# Fitting a two-helix minibinder to a RelE/ParE toxin

How do you grip a surface where greasy side chains sit among charges of both signs? That is the problem posed by this largely helical site on a bacterial type II toxin-antitoxin system toxin of the RelE/ParE family. A binder has to cover nonpolar patches while accommodating the arginines, lysines and carboxylates around them.

All structures and outcomes here are computed predictions, untested at the bench.

Target sequence: MHSWTIEFVNSEAEAEFLALPADIKARLDRIILLIMEYGLERIGEPNIKHLRGKLWELRAHGRTGQARSIHATMTGRRIIILRSFIKKTAKTPERGITLALARLKKLEP

Starting 82-residue binder: MSERLRKLNDETVDVKEEFYEKADKKLEDLLKEAKEKGEDSPENVKKIFREHGKKATKERNKILAKFLKKRRKIRAEEAAEQ

The two are predicted to dock like this:
């Protein structure tokens, strides 16, 4: 069975992720590990939410807050991390989704 | 999910949290050292962040690969026991 790969879409997405609190990053990494092992669609709520099309949202709670990480799956079993941020409101802002889509579009030829 | 895999999940979070705490501290130290030497121009600070980020991501990915292998080994052993 082919292995899934994980990458950041660009250096801005990498910086966003690395700026998250350490406990949150660790919990996001565990969710990513499970996706790599079982595939995206076998991991259910509340840890993962389908947004639209290829976009999925990982959800993690830490001691200091909650975070979201938006990623896409690509052909060849690739997981692309598009955005990460601390949740400041109950809803994921539409601007966050729009930016994730813009970053994804620049990656696809 | 078996108890072995459940314990590995908890270990994964603990190990990764410690890794990120150390990586964050190393970045803090690099920035402090640059400031003490008068080498903290905006361009150099940006370079420190970029280079540290790439190194941290590379090590993060190595750790993830190690845990993925451990999970697969446990699952194979448990499947053989049935």
């Amino acid at each position: 069975m082919h292995s899934w790969t994980i990458e950041f879409v660009n250096s801005e997405a990498e910086a966003e992720f690395l700026a998250l609190p350490a406990d949150i990053k660790a919990r996001l990494d565990r969710i990513i590990l499970l996706i790599m092992e079982y595939g995206l669609e076998r991991i259910g709520e509340p840890n993962i939410k389908h947004l639209r099309g290829k976009l999925w949202e990982l959800r993690a709670h830490g001691r200091t807050g909650q975070a979201r990480s938006i990623h896409a799956t690509m052909t060849g079993r690739r997981i692309i991390i598009l955005r990460s941020f601390i949740k400041k409101t109950a809803k994921t802002p539409e601007r966050g989704i729009t930016l994730a889509l813009a970053r994804l579009k620049k990656l696809e030829p | 999910m078996s108890e072995r895999l459940r314990k590995l999940n908890d270990e994964t979070v603990d190990v990764k949290e410690e890794f990120y705490e150390k990586a964050d501290k190393k970045l803090e130290d690099l920035l402090k050292e640059a400031k003490e030497k008068g080498e903290d121009s905006p361009e150099n600070v940006k370079k420190i962040f970029r280079e540290h980020g790439k190194k941290a991501t590379k090590e993060r990915n190595k750790i993830l690969a190690k845990f993925l292998k451990k999970r697969r080994k446990i699952r194979a052993e448990e499947a053989a026991e049935q």

Each mutant is built on the current lead and compared with it. Mutations always refer to the binder.

## 1. T12F and K69E

The predicted binding outcome for T12F with K69E is a large loss. Binder Thr12 in helix 1 only grazes target Leu33, and binder Lys69 in helix 2 has no lasting contact. The mutant yields no reliable bound structure, so neither mutation can be singled out.

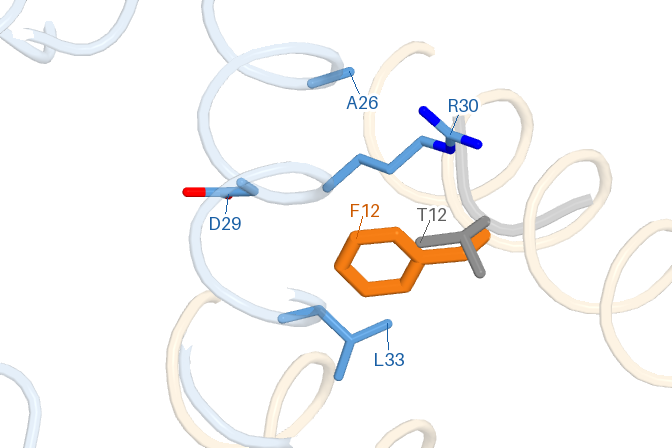
T12F near target Asp29, Arg30 and Leu33, with the old side chain gray, the new one orange and target residues blue. These views use one predicted model apiece and draw its polar contacts as dashes; the description keeps to bonds found in a majority of the models.

## 2. K16E

Relative to the current lead, K16E is predicted to strongly disfavor complex formation. Binder Lys16 in helix 1 rests against target Ala26 and Asp29, forming a salt bridge with the latter. With glutamate, no convincing complex emerges, plausibly because two carboxylates would repel each other.

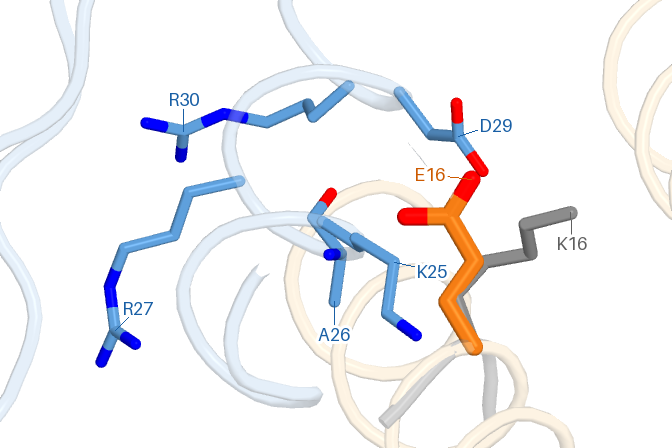
K16E laid onto the earlier design's pose, near target Ala26 and Asp29.

## 3. K55E

Against the target, K55E makes for an essentially unchanged binder in the prediction. Neither lysine nor glutamate at this helix 2 position keeps a contact with the toxin, which probably explains why the charge reversal is tolerated.

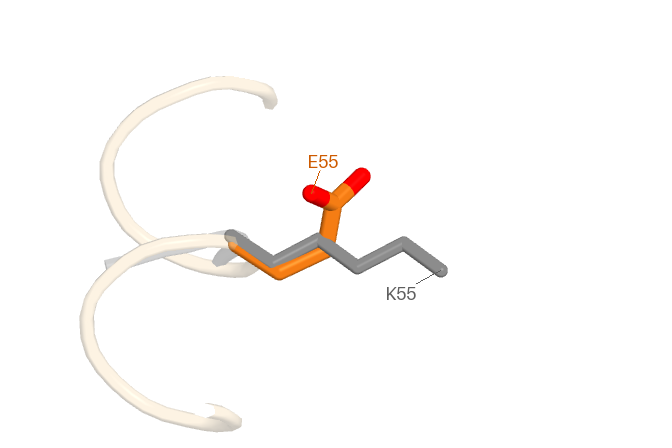
K55E, with no target residue close enough to draw.

## 4. D24E

Predicted binding, given D24E, stays about level. Binder Asp24 in helix 1 forms a salt bridge with target Lys25, and the longer glutamate preserves it. Either reach seems adequate.

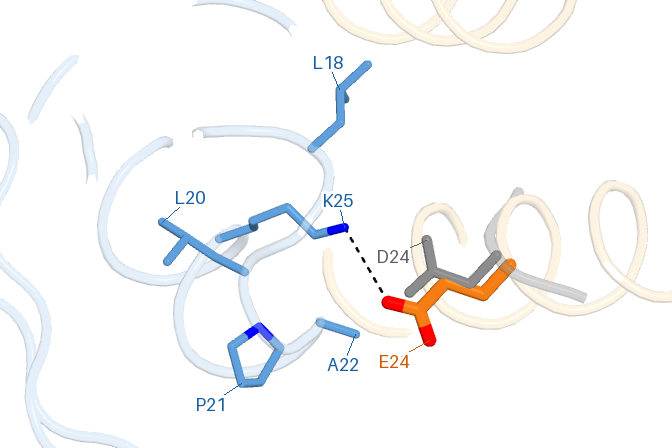
D24E beside target Ala22 and Lys25.

## 5. N9D and D14E

The computed binding outcome for N9D with D14E is a gain, and this mutant becomes the current lead. Binder Asn9 in helix 1 lies against target Arg30, and aspartate adds a salt bridge to that contact. Binder position 14 has no steady partner before or after.

In helix 2, Arg71 gains packing with target Tyr38, and Arg72 a hydrogen bond to the backbone of target Met36. The new charge pair is a tempting explanation, but the two mutations are never tested separately.

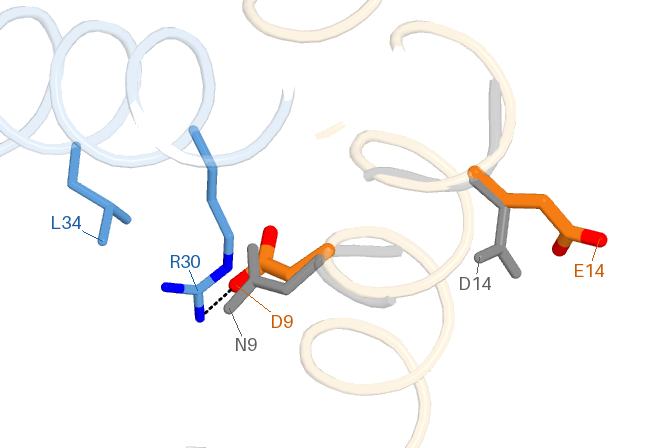
N9D and D14E, with target Arg30 and Leu34.

## 6. E21K

Relative to the current lead, E21K is predicted to favor complex formation, and it is carried forward. Binder Glu21 in helix 1 just brushes target Ala22 and Arg63. Lysine puts a positive charge near that arginine, normally a liability, so the contacts do not explain the gain.

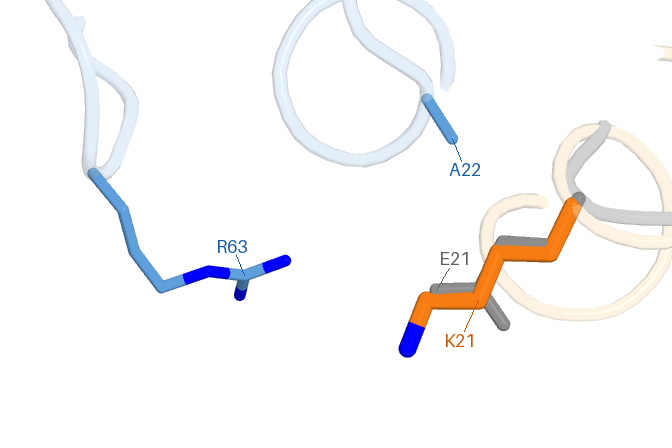
E21K near target Ala22 and Arg63.

## 7. K16A

Against the target, K16A makes for a better predicted binder and joins the current lead. Alanine keeps the contact with target Ala26 but gives up Asp29, salt bridge included. Binder Leu68 picks up target Leu33, while binder Arg60 leaves target Phe17.

The lysine's salt bridge is apparently dispensable, which suggests that glutamate's problem was the charge it introduced. A small, helix-friendly alanine may let the surfaces settle together more comfortably.

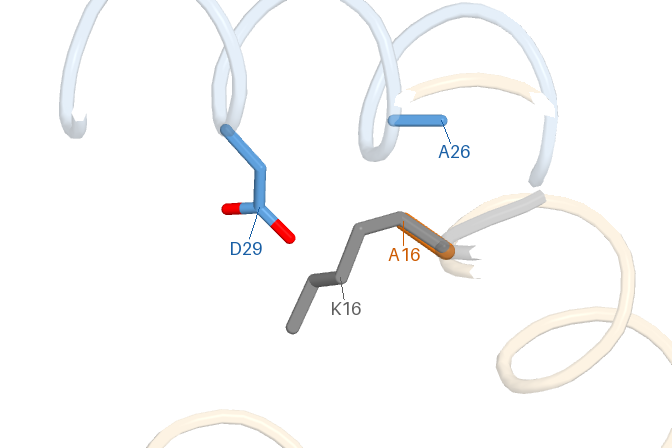
K16A facing target Ala26 and Asp29.

## 8. A16M and A56Y

Modelled binding, given A16M and A56Y, drops sharply. Binder Met16 contacts target Ala26 just as alanine does. In helix 2, binder Ala56 sits against target Leu18, but tyrosine finds no stable contact, and binder Arg60 loses its packing with target Asp29. Added bulk may disturb a close fit at either mutated position.

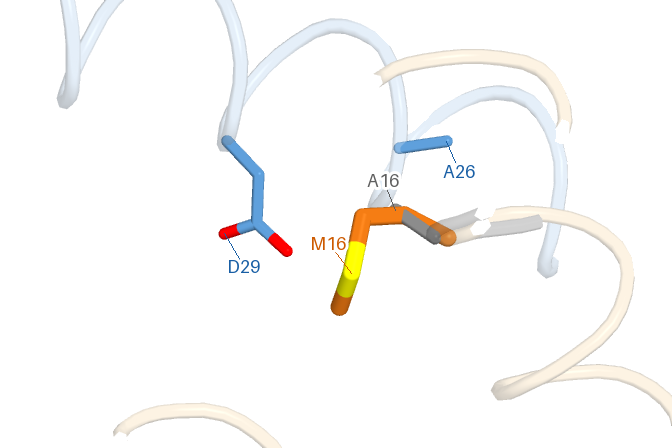
A16M beside target Ala26 and Asp29.

## 9. Y20S

The predicted binding outcome for Y20S, compared with the current lead, is a heavy loss. Binder Tyr20 in helix 1 spreads across target Ala22, Lys25, Ala26 and Asp29, hydrogen bonding to the aspartate. Serine retains only Ala22, although binder Arg60 regains target Phe17. Serine has a hydroxyl too, but presumably lacks the ring's reach and packing surface.

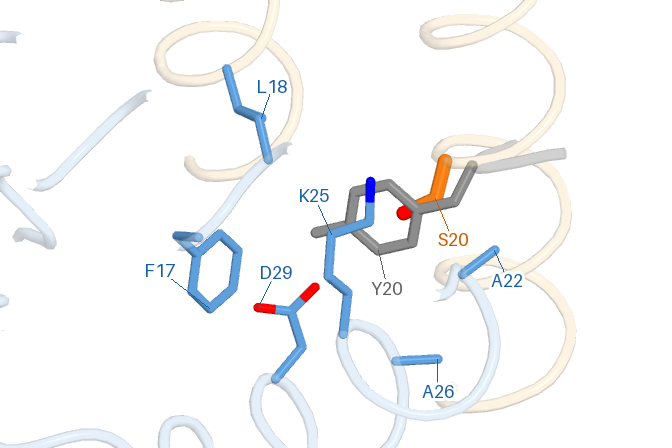
Y20S among target Ala22, Lys25, Ala26 and Asp29.

## 10. L64R

Relative to the current lead, L64R seems to disfavor complex formation in the prediction. Binder Leu64 in helix 2 leans on target Asp29. Arginine forms a salt bridge there and reaches target Ile32 and Leu33, while binder Tyr20 gains target Phe17.

The added contacts do not account for the decline. Perhaps the longer side chain fits poorly, or its charge is costly to shield from water.

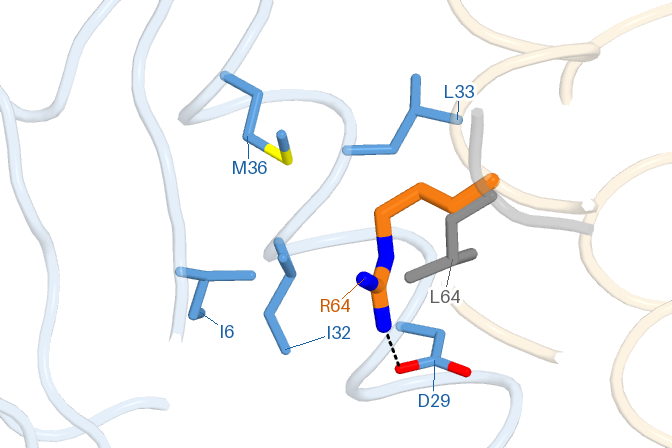
L64R near target Asp29, Ile32 and Leu33.

## 11. D9W and A16V

Against the target, D9W with A16V makes for a worse predicted binder. In the current lead, binder Asp9 only skims target Arg30 and Leu34, whereas tryptophan packs against both. Binder Val16 keeps target Ala26 and adds Asp29.

Again, more contact brings no benefit. Removing the negative charge near Arg30 could be responsible, as could valine's branched shape, which suits helices less well than alanine.

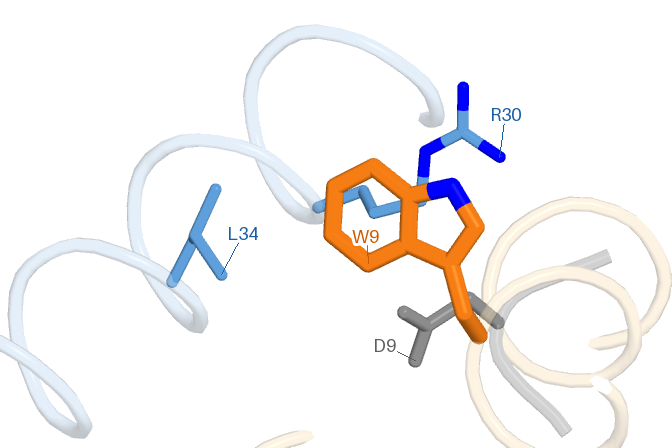
D9W against target Arg30 and Leu34.

## 12. V13A

Computed binding, given V13A, falls steeply. Binder Val13 in helix 1 packs against target Arg30, while alanine merely brushes Ala26. Binder Leu68 also loses target Leu33. Arginine has a hydrocarbon stem as well as a charged tip, and valine may supply nonpolar cover that alanine is too short to provide.

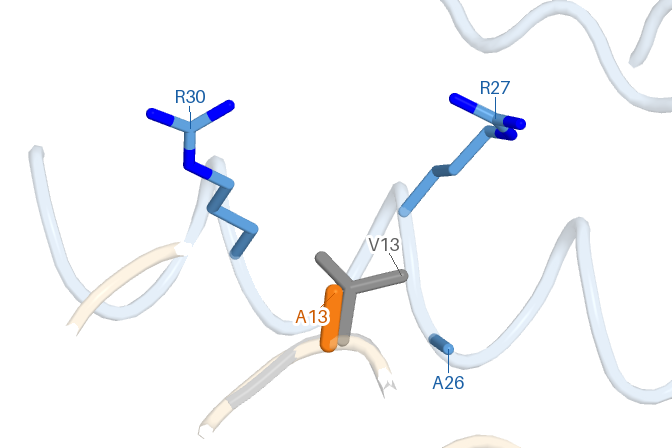
V13A near target Ala26 and Arg30.

## 13. T12F and R75K

The predicted binding outcome for T12F with R75K is a wash. Where binder Thr12 grazes target Leu33, phenylalanine packs against Asp29, Arg30 and Leu33. In helix 2, binder Lys75 preserves arginine's packing with target Glu37 and Tyr38 and its salt bridge to Glu37, adding a hydrogen bond to Tyr38. Binder Leu64 shifts from target Asp29 to Met36, and binder Phe67 gains target Leu33.

Phe12 can therefore be accommodated here. That casts suspicion on K69E in the first mutant, though the surrounding sequence has changed too.

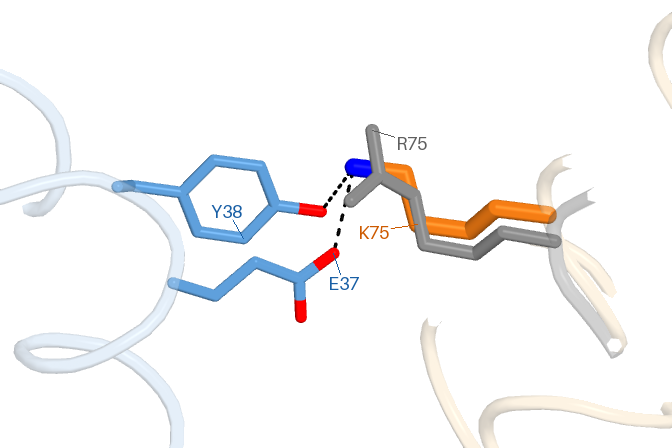
R75K beside target Glu37 and Tyr38.

## 14. R75H

Relative to the current lead, R75H is expected to leave complex formation roughly unaffected. Histidine trades binder Arg75's packing and salt bridge for hydrogen bonds to target Glu37 and Tyr38. A polar partner seems sufficient here, even without a full positive charge.

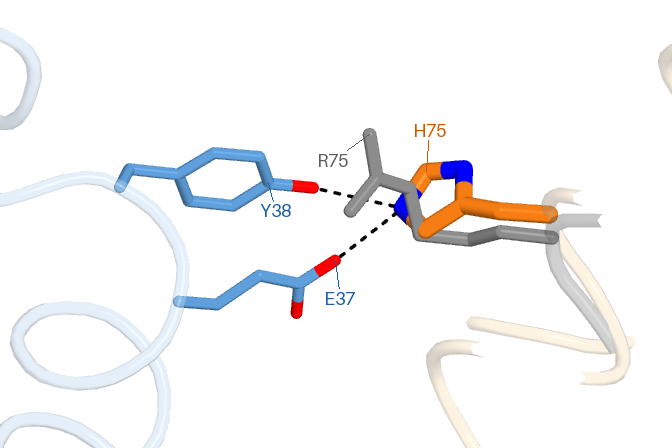
R75H with target Glu37 and Tyr38.

## 15. L64F

Against the target, L64F makes for a much worse binder in the prediction. Phenylalanine keeps binder Leu64's contact with target Asp29 and extends to Ile32, Leu33 and Met36, but binder Arg60 loses its packing with Asp29. Since arginine also fares worse at position 64, size or shape is a likelier shared cause than charge.

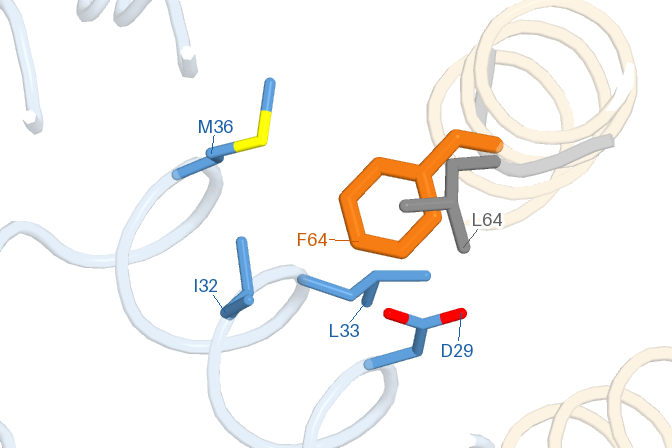
L64F among target Asp29, Ile32, Leu33 and Met36.

## 16. G53L and A56G

Predicted binding, given G53L and A56G, drops a long way. Binder Gly53 in helix 2 lightly touches target Glu14 and Leu18, and leucine packs against Ala15 and Leu18. Binder Gly56 loses alanine's contact with Leu18, while binder Arg60 swaps its packing from target Asp29 to Phe17.

Leucine may wedge the surfaces apart, or glycine may loosen the helix; this pair cannot tell us which.

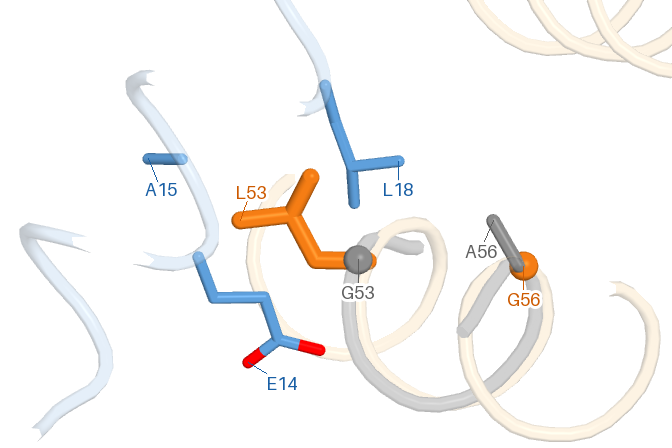
G53L and A56G near target Glu14, Ala15 and Leu18.

## The best design

The overall best is the seventh mutant, carrying N9D, D14E, E21K and K16A. It is predicted to bind far better than the starting design, with a confidently modelled interface.

Final sequence: MSERLRKLDDETVEVAEEFYKKADKKLEDLLKEAKEKGEDSPENVKKIFREHGKKATKERNKILAKFLKKRRKIRAEEAAEQ

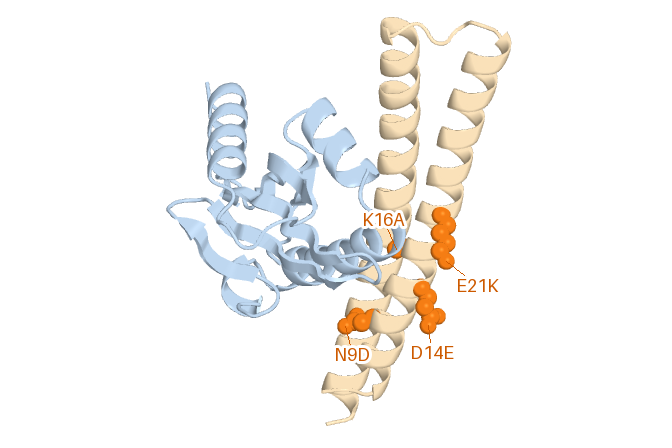
The final complex, with the target pale blue, the binder pale orange and side chains that differ from the start as orange spheres.

## What this target wants

The predictions favor a close fit along the target helix bearing Ala26, Asp29 and Arg30. On binder helix 1, that means Val13's nonpolar bulk against Arg30, a small alanine at 16, and Tyr20's ring and hydroxyl at Asp29. An acid at binder position 24 pairs with target Lys25, and binder Glu17, never varied, pairs with target Arg63. Binder Asp9 and Glu14 are favored as a pair, and Lys21 for unclear reasons.

On helix 2, leucine is the preferred residue tried at 64, and Ala56 against target Leu18 looks worth keeping, although it was only changed in double mutants. Position 75 accepts arginine, histidine or, alongside T12F, lysine. Other binder contacts remain untested: Thr57 with target Phe8 and Glu14, Arg60 with Asp29, Leu68 with Leu33, Met36 and Glu37, and Arg71 with Glu37 and Tyr38.

The predictions argue against an acid at binder position 16, trimming 13 or 20, and enlarging 64. On this surface, an extra contact or salt bridge is no guarantee of better predicted binding.